Varying an antibody against a DUF6916 protein

The surface this antibody covered was a patch of beta strands, bordered by loops and a short helical stretch, on a DUF6916 domain-containing protein from Pseudomonadota. It offered a tryptophan, several valines, accessible backbone and a scattering of charged side chains.

The target sequence: MLNTLRSEDFQPLIGQACRFQAPQQAEIELRIQAVRDKPLSQVPGWETEQRMPFVVELVASETTQLVDAVGRLRLPASGTQPERVLEDVWISRTGAMGRDRSLYYFQLPFN

The starting antibody Fv: VH: QVQLQESGPGLVKPSQTLSLTCSFSGFLIDSTSARAGWIRQPSGKGLEWLAYILWPRFTSYNPSLKSRLTISKDTSKNQVSLKITSVTAADTAVYFCARIRVLAFDYWGQGTLVTVSS VL: DIQMTQSTSSLSASVGDRVTITCRASQRDDFDVAWYQQKPGKAVKLLIYYTDELQSGVPSRFSGSGSGTDYTLTISSLQQEDFATYFCQQYNYPHITFGQGTKLEIK

The predicted pose of the binder on its target:
Amino acid sequence: MLNTLRSEDFQPLIGQACRFQAPQQAEIELRIQAVRDKPLSQVPGWETEQRMPFVVELVASETTQLVDAVGRLRLPASGTQPERVLEDVWISRTGAMGRDRSLYYFQLPFN
Amino acid sequence: QVQLQESGPGLVKPSQTLSLTCSFSGFLIDSTSARAGWIRQPSGKGLEWLAYILWPRFTSYNPSLKSRLTISKDTSKNQVSLKITSVTAADTAVYFCARIRVLAFDYWGQGTLVTVSS
Amino acid sequence: DIQMTQSTSSLSASVGDRVTITCRASQRDDFDVAWYQQKPGKAVKLLIYYTDELQSGVPSRFSGSGSGTDYTLTISSLQQEDFATYFCQQYNYPHITFGQGTKLEIK
């Protein structure tokens, strides 16, 4: 379930590739660039009962028309952990914000 | 061509619930990428974001108004709705709906004036 | 939440001028800024997204720039139809905030 994921589940995957596919679109390879906690997204007074919100930052080198979508994310195996498939993953395309403009940037928010 | 049209009551009495509806044409709100939000503007003032809905149940609200707001979809009518409870004169504004794409509001409705008055 | 401040509420300029409208974020974070044009009686129009990307159908005299806390919208050669109010907007997941607006008046 997406609601049980934590930023710690993605930290070991930084630098590795995952694959994202929205309905009726081609699968795209995305490299996990960073995982960032978002404490300002917490509900005040519920910090110990809610998951720490976080964002996974992704980058693609292949040209894509992907902008905003919900789809399937295939995470690579890591150590003894098998490949995992996450359903209903929300993705947003972002700007380069001073990074290499020949690449394509995305965020996956988790509340 | 993407078009959005707000519909609202025009006049609402204090303490009542304000209900607004946004109708879409040229765009299906039931797609998994469908995203929309609500913005208001009191007379002579700036824009204030109210809420958005990005996924059937992925919603976000302006934190200063959160306890009074509910955003929802009706996919059978291709509509997004907003409710604001316990209205006061401070809720008098033009209300806009807008589509969300590229982390921005790329298409806006013309707006509908709602006046809160006794 | 991040506040966006447009310190100039009103600005006067002549047709042909280069005009710059500024927007300042209350804190540094990773976010994108969008810019909007509002004219009386017209739908609000998106001009710039992702800080510096021009929306389809928007004249090339409009451009955006910025990083950190400081963001600008530039009109390189002001036209009569550019009389409007301009708003910046940030999106720092999960919340959206607008600047107060800058009214551009043409002399």

All structures and outcomes here were computed, by predicting each complex and scoring its interface, and none was measured. Each candidate was made from the incumbent, the best design so far, and compared with it. Antibody residues are marked VH or VL, and unmarked residues belong to the target. Numbering runs sequentially along each chain and follows no antibody scheme.

The first candidate combined VH T32E with VL D32S and was predicted to bind worse. VH Thr32, in CDR-H1, had only grazed Pro23 and Val70, and glutamate remained just as peripheral. VL Asp32, in CDR-L1, had hydrogen-bonded to the Gly95 backbone, whereas the shorter serine merely brushed Met97. That lost bond was a plausible cost, though VL Asn92 also let go of Lys38.

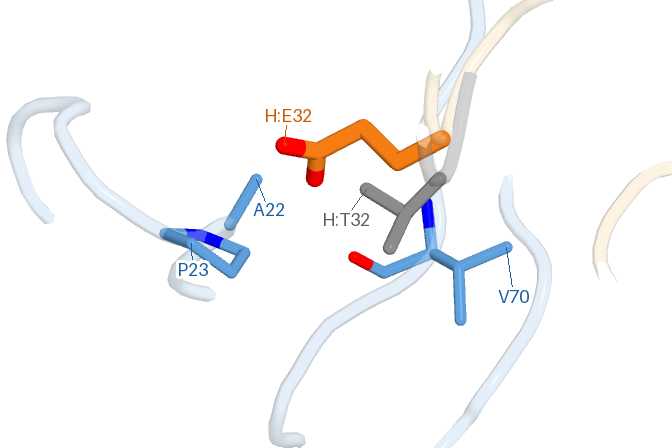
VH T32E near Ala22, Pro23 and Val70, with the old side chain gray, the new one orange and target residues blue. Each close-up shows one of several predicted models, with close polar atoms joined by dashes; only those that persist from model to model count as bonds in the text.

Pairing VH R35I with VL Y50K was predicted to weaken binding. VH Arg35, in CDR-H1, had formed a salt bridge with Asp68, hydrogen-bonded to Ser92 and the Ile91 backbone, and rested against Trp90. Isoleucine kept only the Trp90 contact. VL Tyr50, in CDR-L2, had lain along Arg93, Thr94 and Gly95, bonding to the Arg93 backbone. Lysine lost that bond and brought a positive charge close to the arginine, so either mutation could have hurt.

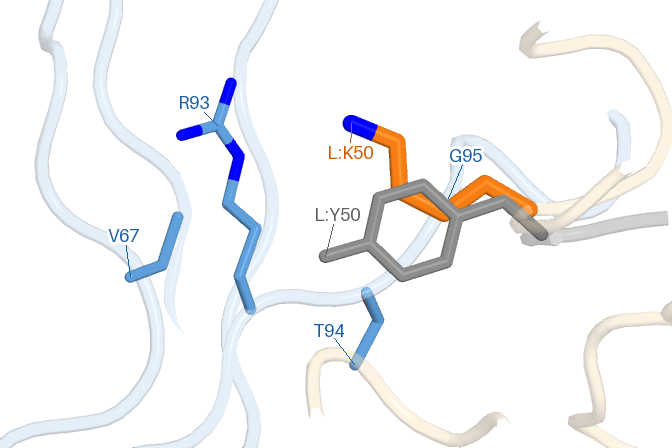
VL Y50K beside Val67, Arg93, Thr94 and Gly95.

With VH R35Y and VH L103F, the modelled interface deteriorated sharply. Tyrosine touched Asp68 and hydrogen-bonded to Trp90, but a neutral ring could not reproduce arginine's salt bridge. In CDR-H3, VH Leu103 had leaned on Thr94, while phenylalanine met Ser92 instead. The bulky rings may have suited this polar area poorly, although their effects could not be separated.

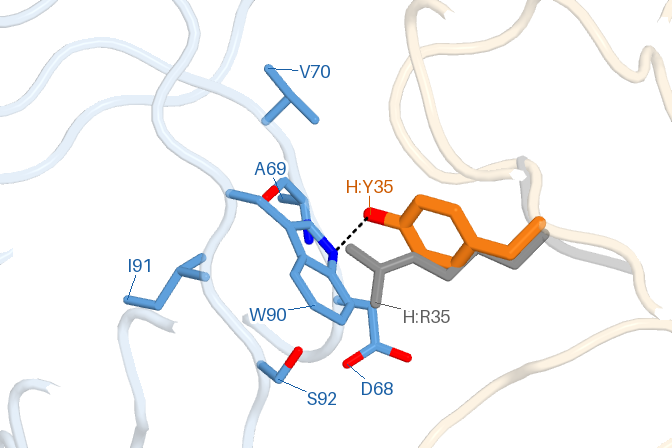
VH R35Y with Asp68, Trp90, Ile91 and Ser92.

VH W55R with VL Y50Q left predicted binding about the same. In CDR-H2, arginine exchanged the tryptophan's contact with Val70 for a hydrogen bond to the Asp88 backbone. Glutamine stayed against Thr94 and Gly95 and bonded to the Thr94 backbone, perhaps filling part of the tyrosine's role. VH Arg35 lost its salt bridge here, so that interaction alone did not decide the ranking.

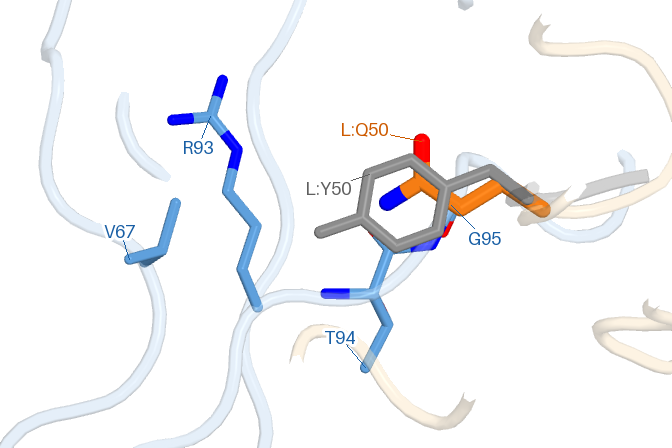
VL Y50Q alongside Arg93, Thr94 and Gly95.

The candidate carrying VH T32I and VL Y50D was far inferior by the score. Isoleucine, like the threonine before it, hardly reached Val70. Aspartate touched Gly95 and bonded to its backbone, but gave up the tyrosine's coverage of Arg93 and Thr94. Elsewhere, VL Asp30 lost a salt bridge to Arg36. A backbone hydrogen bond from a small, charged side chain was apparently not enough at this site.

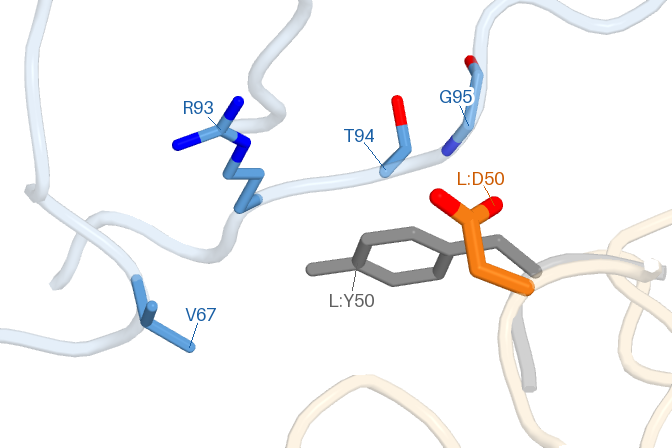
VL Y50D facing Val67, Arg93, Thr94 and Gly95.

VH R35K together with VL Y93E was predicted to bind worse. Lysine preserved the positive charge and the Trp90 contact, yet made none of arginine's polar interactions, probably because its compact amine cannot bridge partners as a broad guanidinium group can. In CDR-L3, glutamate retained the tyrosine's contact with Pro109 but lost both packing and hydrogen bonding with Asn111.

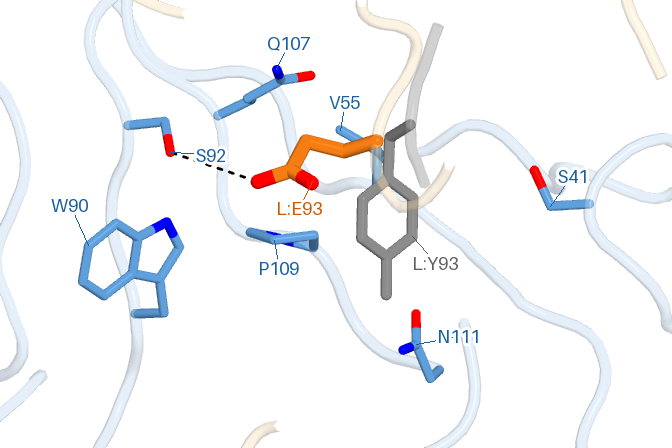
VL Y93E among Val55, Trp90, Pro109 and Asn111.

Introducing VH F58P and VL N92T made little difference by the score. VH Phe58, in CDR-H2, had rested on Asn111, while proline found no lasting partner. Threonine in CDR-L3 dropped the asparagine's hydrogen bond to Lys38. New packing, of VH Arg57 on Trp90 and VL Ile2 on Leu40, may have compensated. The starting design remained the incumbent.

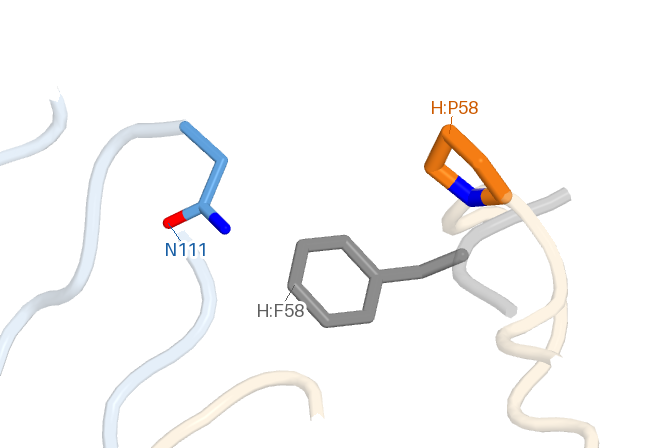
VH F58P next to Asn111.

VH W55T, made alone, was predicted to strengthen binding. The tryptophan had sat against Val70, which the small threonine scarcely reached. Its neighbours gained, however: VH Phe58 settled onto Val70 and Trp90, and VH Arg57 formed a salt bridge with Asp88. Removing the bulky ring seemed to let CDR-H2 fit better, even though VH Arg35 and VL Tyr50 lost their hydrogen bonds to target backbone. This candidate became the incumbent.

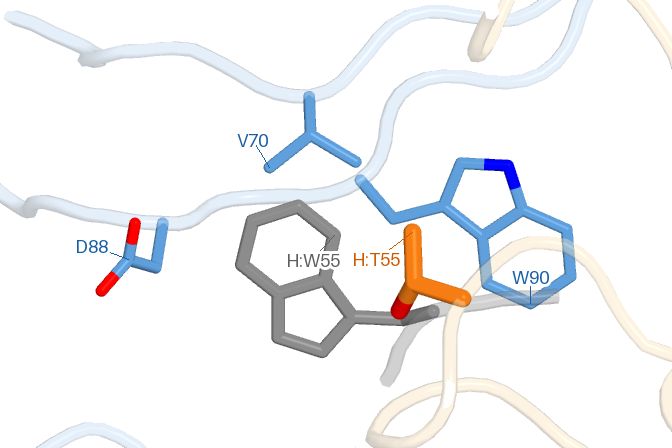
VH W55T with Val70, Asp88 and Trp90.

Adding VH S33E left the modelled interface about as good as before. This CDR-H1 serine had skimmed Val67 and Asp68, and glutamate skimmed Gln25 and Asp68. The position was probably too loosely engaged for the added charge to matter, and the mutation was not kept.

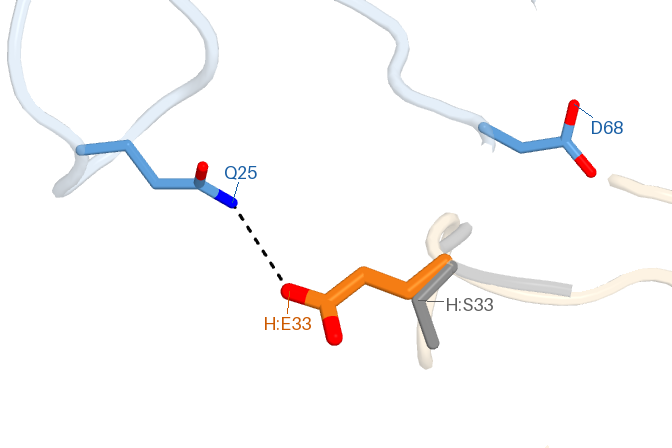
VH S33E near Gln25 and Asp68.

With VH F58Y and VH V102H, the modelled interface improved. Tyrosine preserved the phenylalanine's packing on Val70 and Trp90 and added a hydrogen bond to the Asp88 backbone, as its hydroxyl allows. In CDR-H3, the larger histidine pressed against Val67, which valine had only brushed. VH Thr32 also gained a backbone-to-backbone bond with Val70. Neither mutation could be credited alone, and both passed into the new incumbent.

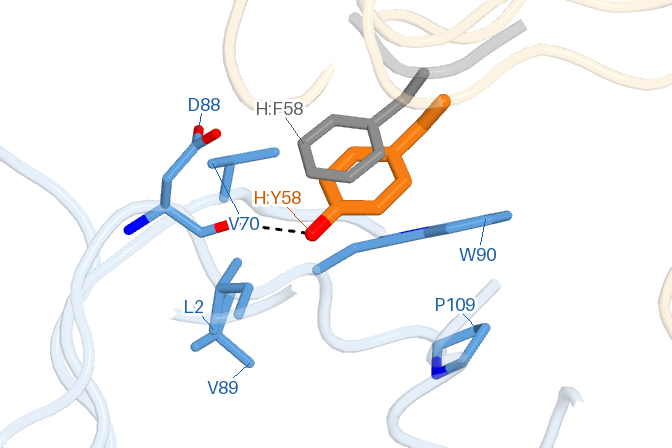
VH F58Y beside Val70, Asp88 and Trp90.

VH Y58L plus VL Y50L was predicted to weaken binding greatly. The VH leucine touched Trp90 and Asn111 but lost Val70 and the Asp88 backbone bond. The VL leucine held only Thr94, giving up Arg93 and Gly95. The antibody also shifted on the target, suggesting that replacing both tyrosines with smaller, nonpolar side chains disturbed the overall fit.

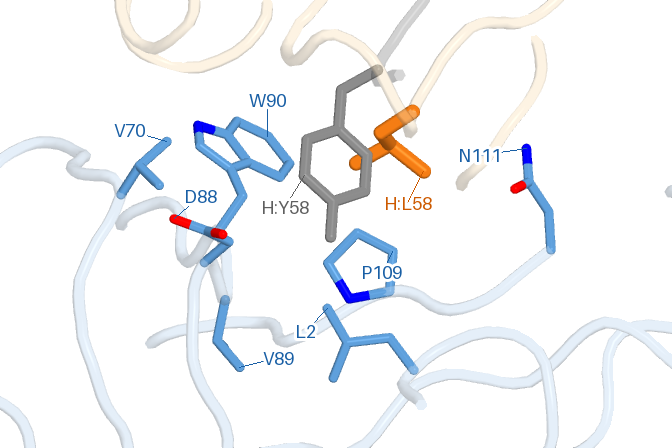
VH Y58L among Val70, Asp88, Trp90 and Asn111.

A candidate with VH L54G and VL Y50F was inferior by the score. VH Leu54, in CDR-H2, had covered Val70 and Trp90, and glycine had no side chain to put there. Phenylalanine kept the packing along Arg93, Thr94 and Gly95 but lacked the hydroxyl to bond with the backbone. VH Tyr58 also slipped from Val70 and Asp88, so the cost may have extended beyond the mutated positions.

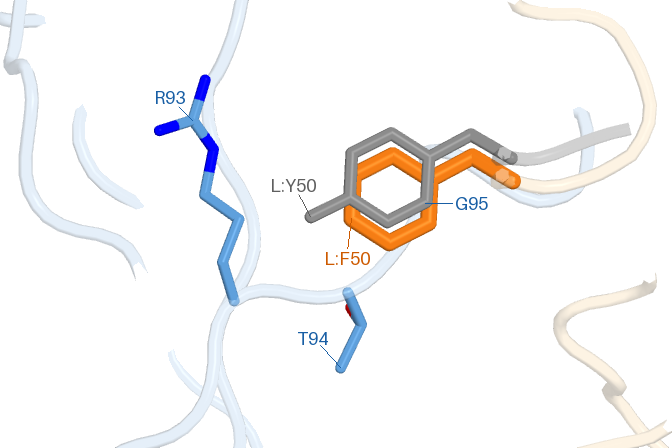
VL Y50F alongside Arg93, Thr94 and Gly95.

Combining VH Y58H with VL D30S produced no clear change in predicted binding, and the incumbent stayed. Histidine held Trp90 but lost Val70 and the Asp88 bond. In CDR-L1, serine removed a negative charge near Glu57 and touched Met97. Relief of repulsion might have offset the losses, or both changes might have mattered little.

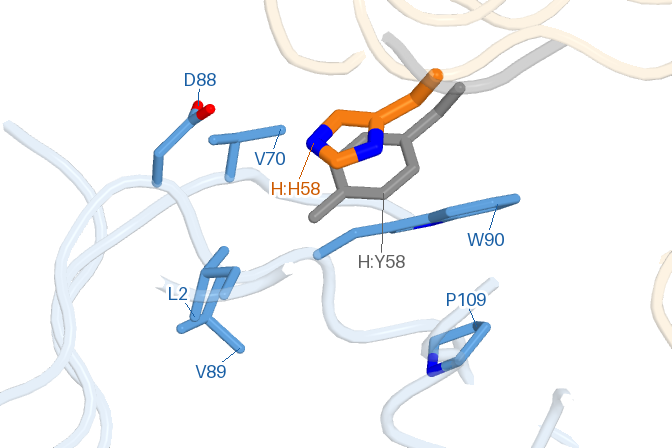
VH Y58H with Val70, Asp88 and Trp90.

The combination of VH L103N and VL D52T was superior by the score. Asparagine replaced the leucine's packing on Thr94 with a hydrogen bond to the Arg93 backbone, a natural match for an amide. In CDR-L2, threonine turned a salt bridge with the target's Arg101 into a hydrogen bond, while neighbouring VL Glu53 kept its own salt bridge to that arginine. The aspartate's charge may therefore have been dispensable. VH Thr32 also gained contact with Ala69, and the VH Arg57 backbone bonded to Asn111. Both mutations were carried forward, their separate contributions unknown.

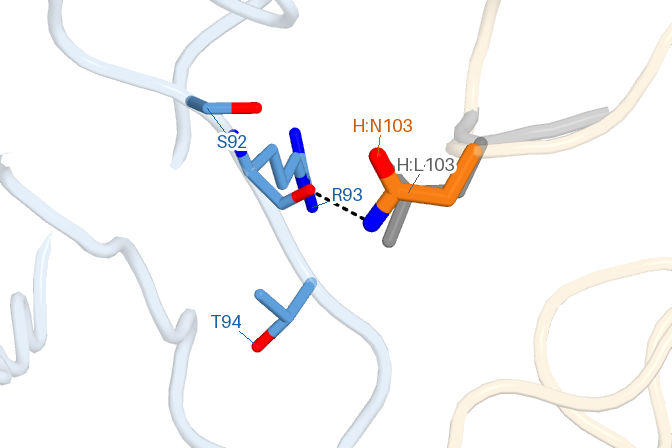
VH L103N facing Ser92, Arg93 and Thr94.

VH L54I with VL H95R was predicted to bind about as well as the incumbent, which it did not replace. Isoleucine added Asp68 and Val70 to the leucine's Trp90 contact. In CDR-L3, arginine bonded to the backbone of Leu40, a residue that histidine had rested against. VH Thr32 meanwhile lost its packing on Ala69 and Val70, possibly cancelling any gain.

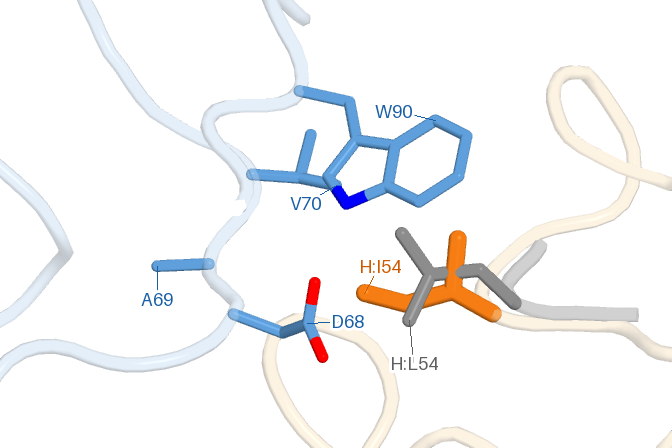
VH L54I near Asp68, Ala69, Val70 and Trp90.

The best design overall carried VH W55T, F58Y, V102H and L103N, together with VL D52T. It was predicted to bind far better than the start, and its interface was modelled with confidence.

Its sequence: VH: QVQLQESGPGLVKPSQTLSLTCSFSGFLIDSTSARAGWIRQPSGKGLEWLAYILTPRYTSYNPSLKSRLTISKDTSKNQVSLKITSVTAADTAVYFCARIRHNAFDYWGQGTLVTVSS VL: DIQMTQSTSSLSASVGDRVTITCRASQRDDFDVAWYQQKPGKAVKLLIYYTTELQSGVPSRFSGSGSGTDYTLTISSLQQEDFATYFCQQYNYPHITFGQGTKLEIK

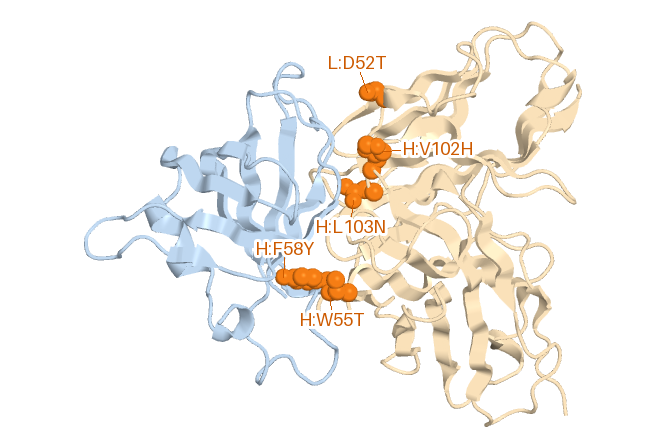
The whole final complex, with the target pale blue, the antibody pale orange and side chains that differ from the start as orange spheres.

The predictions favored a binder that covered Val70 and Trp90 while hydrogen-bonding to nearby backbone. In CDR-H2, that meant leucine or isoleucine at VH 54, a small threonine at VH 55, arginine at VH 57 facing Asp88, and tyrosine at VH 58, where histidine was tolerated in a paired change. Arginine was preferred at VH 35, by Asp68 and Trp90, and tyrosine at VL 50, along Arg93 to Gly95. The best model also had histidine at VH 102 against Val67, asparagine at VH 103 bonding to backbone, and threonine and glutamate at VL 52 and 53 meeting the target's Arg101.

The changes to avoid were less certain, because each was tested with another. The predictions disfavored candidates that replaced VH Arg35, even with lysine, reduced VH Leu54 to glycine, or gave up VL Asp32 or VL Tyr93. At VL 50, candidates with charged or purely nonpolar replacements all fell behind, and only the one with glutamine, neutral and still able to bond to backbone, held level.